# Nanobody mutations at a helix and strand surface of an A/B barrel protein

A site that combines helices with a β-strand poses a mixed chemical problem: a binder must cover nonpolar side chains while supplying hydrogen-bond partners for the polar groups it shields from water. The target here, a stress-response A/B barrel domain-containing protein from Bacillales, presented such a site to a nanobody (VHH). All structures and binding effects described below were predicted by computation, and none was measured.

Target sequence: MYEHIVLFKFKGNVTTEQKEEIIQTVKTFKDCIPGIIELSAGINVTEEIENMNGYSFGIRVTFQDEQASKDYFHHPLHQQFLQSVGGWIESVIVVDYPII

Starting nanobody: EVQLVESGGGVVQPGGSLRLSCAASGFTIDPAVMYWYRQAAGIERELIASINIEEVTKYVDSVKGRFTISRDNSENTMYLQMNSLRAEDTGLYYCAALAARRISPNTRVLRAYWGQGTLVTVSS

Folding the sequences together gives this model.
């Protein structure tokens, strides 16, 4: 299995409603994109404010294998998602690792 | 570093055409999506067109059929062909890119980059 973790820092004018739209869009990926075992997305609600560094939103995707993760990046639904939200993004951190 | 420089703005009559260019430089990583925004006086910037790395395009309804976004990856340049221009198309036109930079074998950072804007004036 292969883990894909994405943390978003949005521009200051991005609303909770916009983050909820992202959650609904990303939840559709599990049924439409091959090789996804589990997927979750959510607004960061940590009380550890000093450890957030402005990253207010996260997406986690567990893939069957590394190839599924590569195919996901190029998948039309993922590319369309990036097209729709890119103007809201200040920065994104992506971490990928195999699950042993 | 990613830099974006717009050009091709100017004054044109209604019904006229302009072609905007967005020259990108300093790429060490491949941008996934590029965008055109416009800003009319007193209004926030609005997304009007986007193109992804697979050259899939999207447009807002107000420009669909009149504007065409394209990219030439060999020249690191994105274009906006604007036809059938109207007075309401007047504004500053900005390009933007969401570009990824690898910071370790397992970690990438995506950042938004913006150009300075080019002015389009549609007047009779």
């Amino acid at each position: 299995m292969y883990e894909h973790i994405v943390l978003f820092k949005f521009k200051g004018n991005v609303t909770t409603e916009q983050k909820e739209e992202i959650i609904q869009t990303v939840k559709t990926f599990k049924d439409c994109i091959p090789g996804i075992i589990e997927l979750s997305a959510g607004i960061n609600v940590t009380e550890e404010i000093e450890n957030m560094n402005g990253y207010s939103f996260g997406i986690r995707v567990t893939f069957q294998d590394e190839q599924a993760s590569k195919d996901y990046f190029h998948h039309p639904l993922h590319q369309q998602f990036l097209q729709s939200v890119g103007g809201w993004i200040e920065s994104v951190i992506v971490v990928d690792y195999p699950i042993i | 570093e990613v830099q974006l420089v717009e050009s091709g703005g100017g004054v044109v009559q209604p019904g006229g055409s302009l072609r905007l260019s967005c020259a990108a430089s300093g790429f060490t990583i491949d941008p996934a999506v590029m965008y055109w925004y416009r800003q009319a006086a007193g209004i926030e910037r609005e997304l009007i067109a986007s193109i992804n790395i697979e050259e899939v395009t999207k447009y807002v309804d107000s420009v669909k059929g009149r504007f065409t976004i394209s990219r030439d990856n060999s020249e690191n340049t994105m274009y906006l062909q604007m036809n059938s221009l109207r007075a309401e198309d007047t504004g500053l036109y900005y390009c933007a890119a969401l570009a990824a930079r690898r910071i370790s074998p397992n970690t990438r950072v995506l950042r938004a980059y913006w150009g300075q804007g080019t002015l389009v004036t549609v007047s009779s």

Residues were numbered sequentially along each chain, not by an antibody scheme. In the starting complex, the binder's CDR1 and CDR2 loops lay against the helical surface around target Gln83, while CDR3 paired backbone to backbone with target strand residues Val92, Val94 and Asp96. Each mutant was made from, and compared with, the best design up to that point, called the parent sequence.

(1) Introducing Y35H into the parent sequence left its predicted grip on the target about the same. In CDR1, Tyr35 had hydrogen-bonded to the backbone of target Leu82 and rested on Gly86. The shorter histidine kept only the Gly86 contact. A backbone hydrogen bond appeared between binder Ala112 and target Glu90, which may have offset the loss.

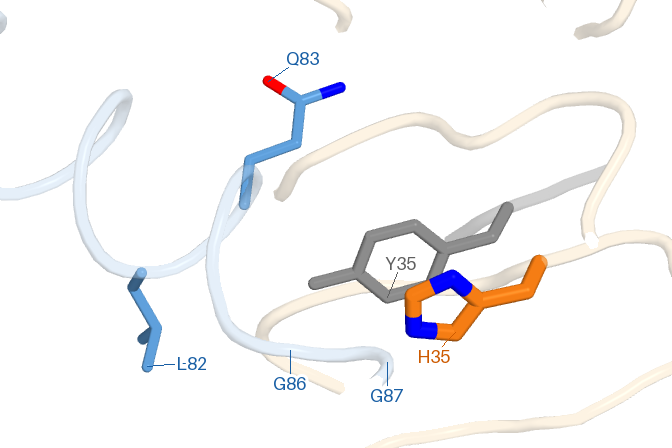
Y35H is shown with the old side chain in gray, the new one in orange, and target Leu82, Gln83, Gly86 and Gly87 in blue. Here and below, any dashes link polar atoms that lie close in one sampled model; the text follows the consensus of the predictions, so the two can differ.

(2) Where R111F was made, computed affinity was preserved. Arg111 in CDR3 had only grazed target Glu90 and Ser91, and phenylalanine stayed in marginal contact with Glu90. The positive charge apparently contributed little, despite the nearby carboxylate.

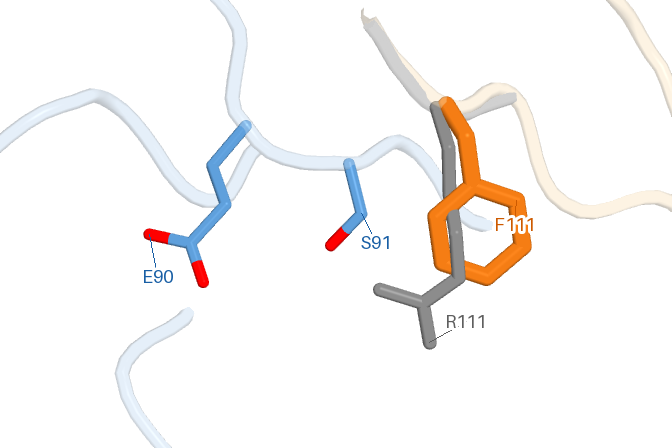
R111F is shown beside target Glu90 and Ser91.

(3) For the L110Y mutant, binding was predicted to persist essentially unchanged. Leu110 in CDR3 had formed a backbone hydrogen bond with target Val92 and packed against it. Tyrosine retained these interactions and also reached target Val94, so the position seemed to have room for a ring without benefiting from one.

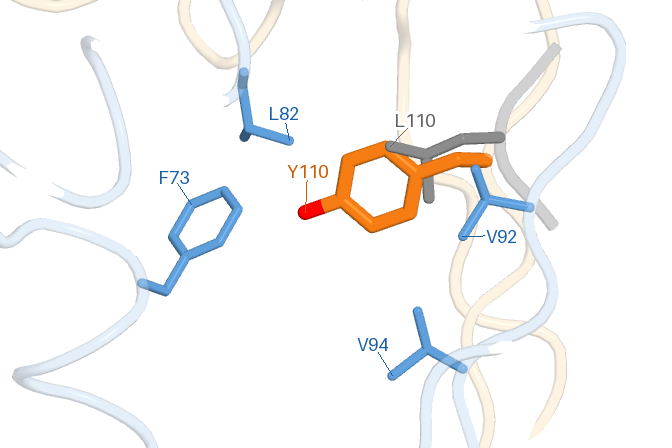
L110Y is shown with target Phe73, Leu82, Val92 and Val94.

(4) Modelling suggested that S50K left affinity lower than before. Ser50 in CDR2 had hydrogen-bonded to target Gln83. The mutant could not be placed reliably on the target, but a long, charged lysine plausibly fitted poorly where a small hydroxyl had met the glutamine.

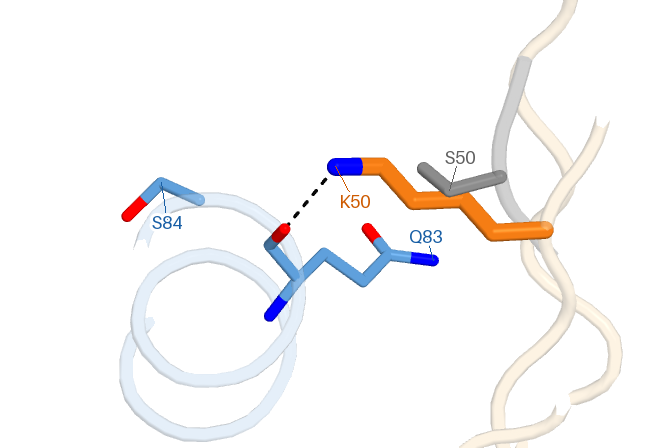
S50K is shown near target Gln83 and Ser84.

(5) The R111H mutant roughly matched the parent sequence in predicted binding. Whereas the binder's arginine had brushed target Glu90 and Ser91, histidine hydrogen-bonded to the Glu90 backbone and lay against Ser91. These closer contacts brought no evident advantage, and the starting design remained the parent sequence.

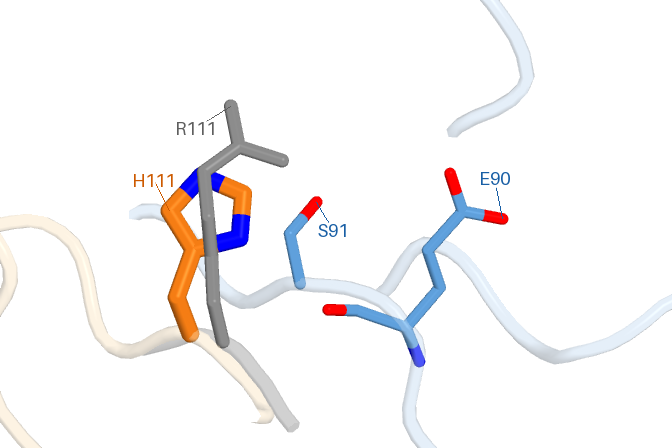
R111H is shown with target Glu90 and Ser91.

(6) Grafting K58N onto the parent sequence made little difference to its modelled hold on the target. Lys58 in CDR2 had leaned on target Gln83, which the shorter asparagine scarcely reached. Neither that packing nor the charge appeared important.

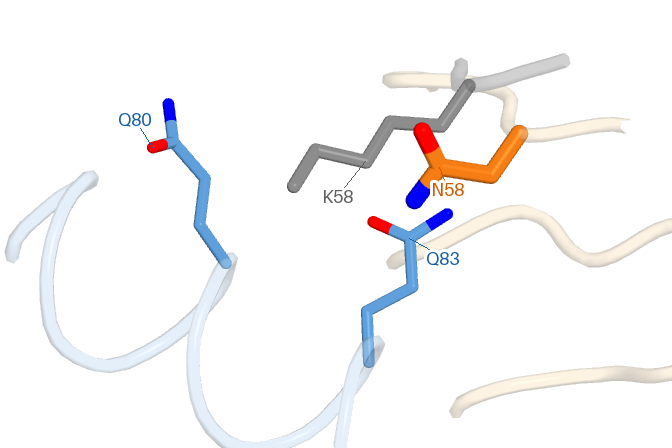
K58N is shown alongside target Gln80 and Gln83.

(7) Where L110I was made, predicted affinity climbed. Isoleucine kept the backbone hydrogen bond to target Val92, while side-chain packing shifted from Val92 to Val94. Elsewhere, binder Glu54 gained a hydrogen bond to target His74. Reaching Val94 was unlikely to be the whole explanation, since tyrosine had done so without benefit. The β-branched isoleucine favors extended backbones and may have steadied the strand pairing. L110I was carried forward.

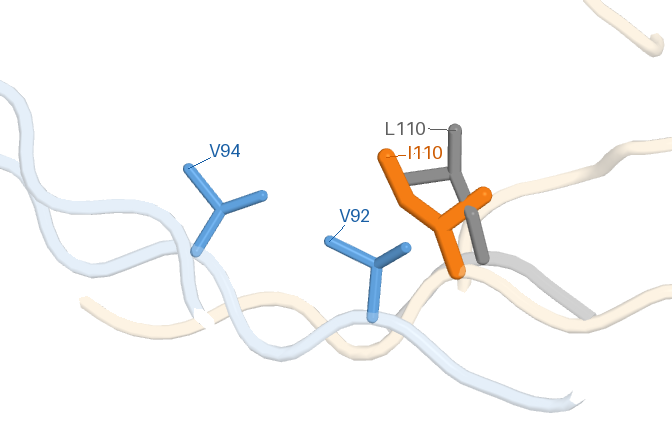
L110I is shown against target Val92 and Val94.

(8) For the N106K mutant, binding was predicted to deteriorate sharply. Asn106 in CDR3 had packed against target Asp96 and shared a backbone hydrogen bond with it. Although lysine could in principle pair with that aspartate, no dependable binding arrangement emerged. The mutation may have disturbed this end of the paired strand, but no contacts were available to confirm that.

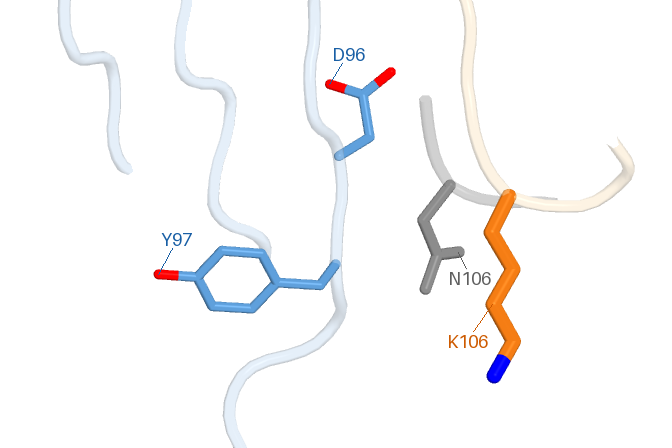
N106K, overlaid on the earlier design's pose, is shown with target Asp96 and Tyr97.

(9) The calculations suggested that K58V left affinity about where it was. Valine gave up most of the binder lysine's contact with target Gln83. Its resemblance to the asparagine result implied that this position tolerated both polar and nonpolar side chains.

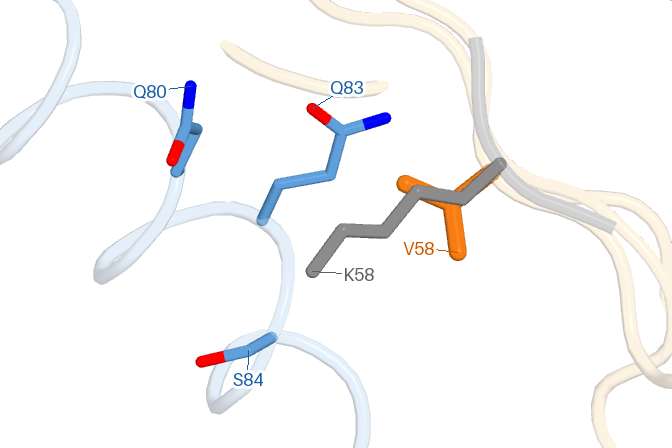
K58V is shown near target Gln80, Gln83 and Ser84.

(10) The L98I mutant fell far below the parent sequence in computed binding. Leu98 in CDR3 had made a hydrophobic contact with target Ile89, and the mutant's position on the target was uncertain. Because leucine and isoleucine are isomers, the loss pointed to shape: branching next to the backbone may have spoiled the fit.

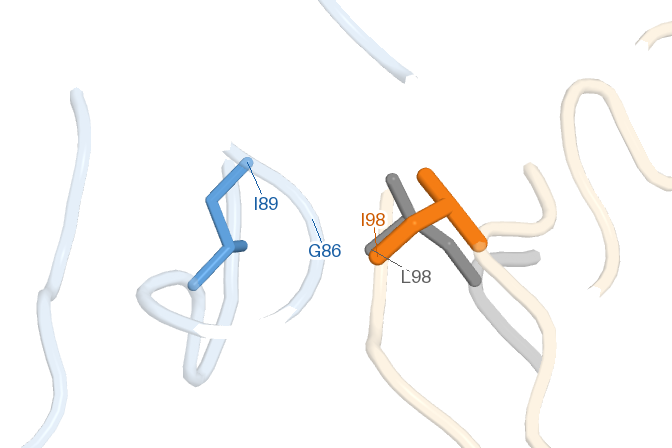
L98I is shown beside target Gly86 and Ile89.

(11) Introducing Y35F loosened the parent sequence's predicted grip. Phenylalanine still covered target Gly86 but lacked the hydroxyl needed to bond to the Leu82 backbone. Histidine had lost the same bond without penalty, although in an earlier parent sequence and with a new bond elsewhere. A polar group at binder position 35 may therefore have mattered more than that particular bond.

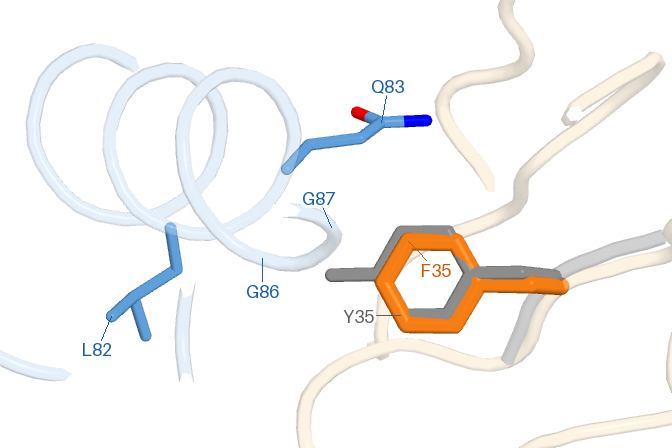
Y35F is shown with target Leu82, Gln83, Gly86 and Gly87.

(12) With V56T in place, modelled affinity held steady. This CDR2 residue bonded to target Gln83 through its backbone, as did the similarly shaped threonine. Binder Tyr35 lost its hydrogen bond to target Leu82, and binder Asn106 its packing against target Asp96, at no apparent net cost.

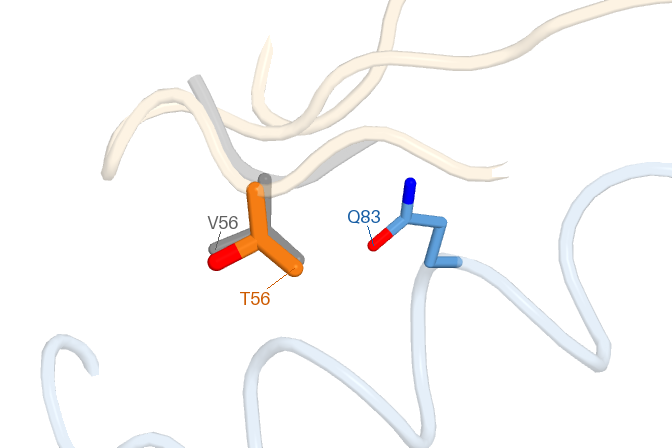
V56T is shown next to target Gln83.

(13) For the I51H mutant, binding was expected to weaken. Ile51 in CDR2 had made only glancing contact with target Gln83, and the mutant gave no trustworthy bound structure. The contacts did not explain the loss, though isoleucine may have supported the loop that presented binder Ser50 and Asn52 to the target.

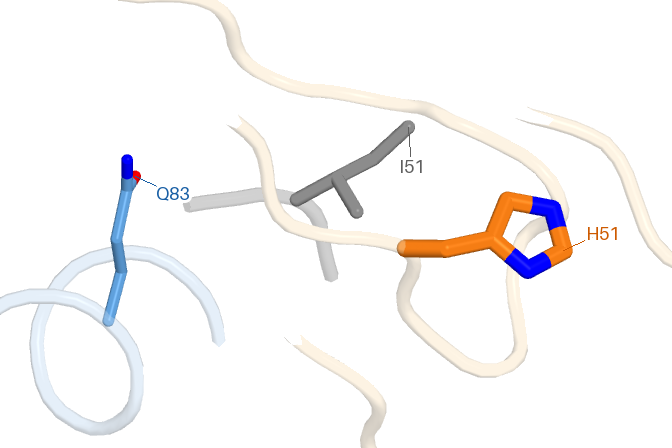
I51H is shown with target Gln83.

(14) Modelling indicated that E54L left affinity much higher than before. Glu54 in CDR2 had hydrogen-bonded to target His74, whereas leucine settled against Pro76 and Gln79 on the helical surface. The proline ring and glutamine methylenes probably suited a nonpolar partner better than a carboxylate, which is costly to remove from water. Binder Asn106 also lost its packing against target Asp96. E54L joined L110I in the parent sequence.

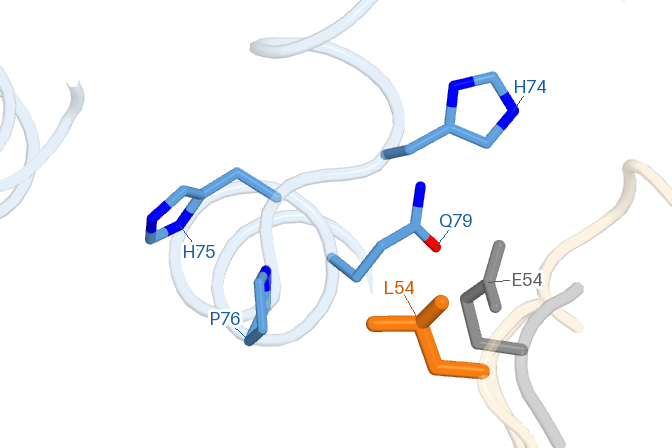
E54L is shown among target His74, His75, Pro76 and Gln79.

(15) The R108Y mutant underperformed the parent sequence by a wide margin in predicted binding. Like Arg108 in CDR3, tyrosine packed against target Val94 and formed a backbone hydrogen bond with it. However, the salt bridge to target Asp96 disappeared, as did the bond from binder Asn106 to the Asp96 backbone. The charge pair thus seemed to help secure this end of the strand.

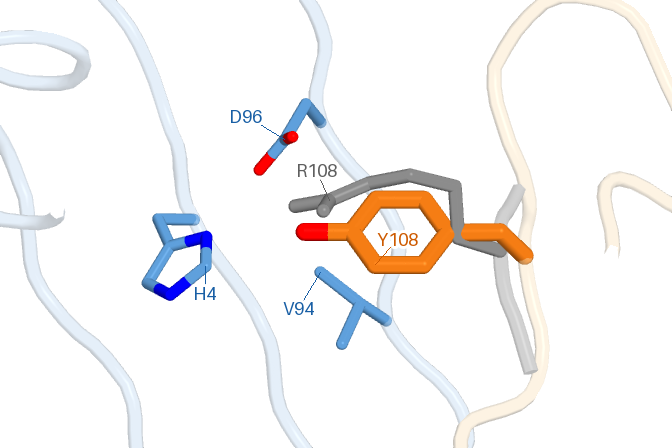
R108Y is shown with target His4, Val94 and Asp96.

(16) Grafting L98I onto the updated parent sequence greatly loosened its computed grip. Binder Leu98 had here sat against target Gly86, which isoleucine hardly touched. Glycine leaves a shallow hollow on a helix, and the more distant branch of leucine may have filled it better, consistent with the earlier loss at this position.

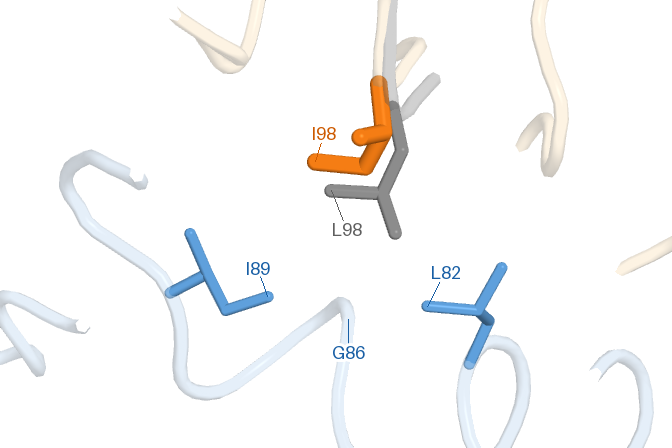
L98I is shown near target Leu82, Gly86 and Ile89.

(17) Where A112L was made, predicted affinity rose. Ala112 in CDR3 had lightly contacted target Gly86, Ile89 and Glu90, and leucine made similarly faint contacts with Lys11, Gly86, Gly87 and Ile89. Binder Tyr35 gained a hydrogen bond to the backbone of target Gln83. The direct contacts explained little, so the larger side chain may have acted by adjusting how nearby residues met the helix. A112L was retained.

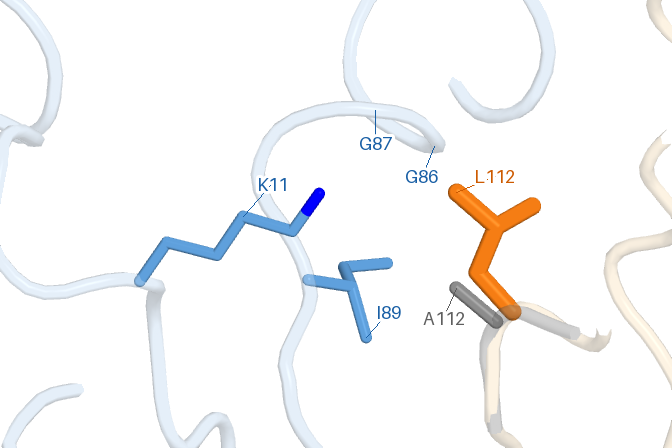
A112L is shown with target Lys11, Gly86, Gly87 and Ile89.

The best design of the series combined L110I, E54L and A112L. It ranked far above the starting nanobody in predicted binding, and its interface was modelled with confidence.

Final nanobody: EVQLVESGGGVVQPGGSLRLSCAASGFTIDPAVMYWYRQAAGIERELIASINILEVTKYVDSVKGRFTISRDNSENTMYLQMNSLRAEDTGLYYCAALAARRISPNTRVIRLYWGQGTLVTVSS

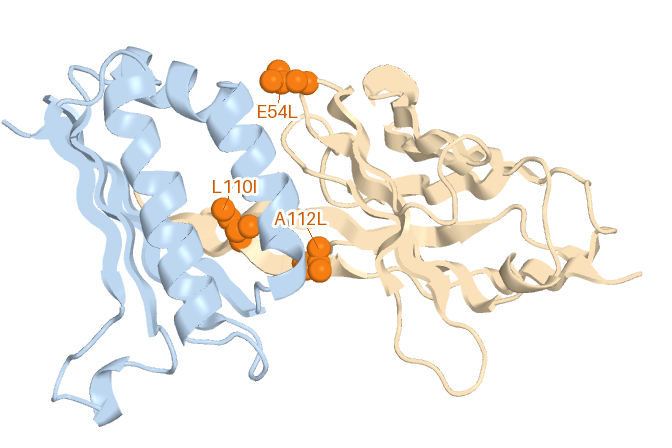
The whole final complex is shown with the target in pale blue, the binder in pale orange, and the side chains that differ from the start as orange spheres.

Along the target's strand, the predictions favored backbone pairing of binder Asn106, Arg108 and Ile110 with Asp96, Val94 and Val92, respectively. The preferred side chains were asparagine over lysine at 106, an arginine able to form a salt bridge at 108, and a β-branched hydrophobic residue at 110.

On the helical surface, they favored polar partners for target Gln83, supplied by binder Ser50, Asn52 and the backbone of residue 56, together with a polar ring at position 35. Leucine was preferred at binder position 54 against target Pro76 and Gln79, at 98 against Leu82, Gly86 and Ile89, and, for less clear reasons, at 112. Binder positions 56, 58 and 111 tolerated the replacements tried. The changes to avoid, by these predictions, were lysine at 50 or 106, histidine at 51, phenylalanine at 35, isoleucine at 98, and tyrosine in place of the charged side chain at 108.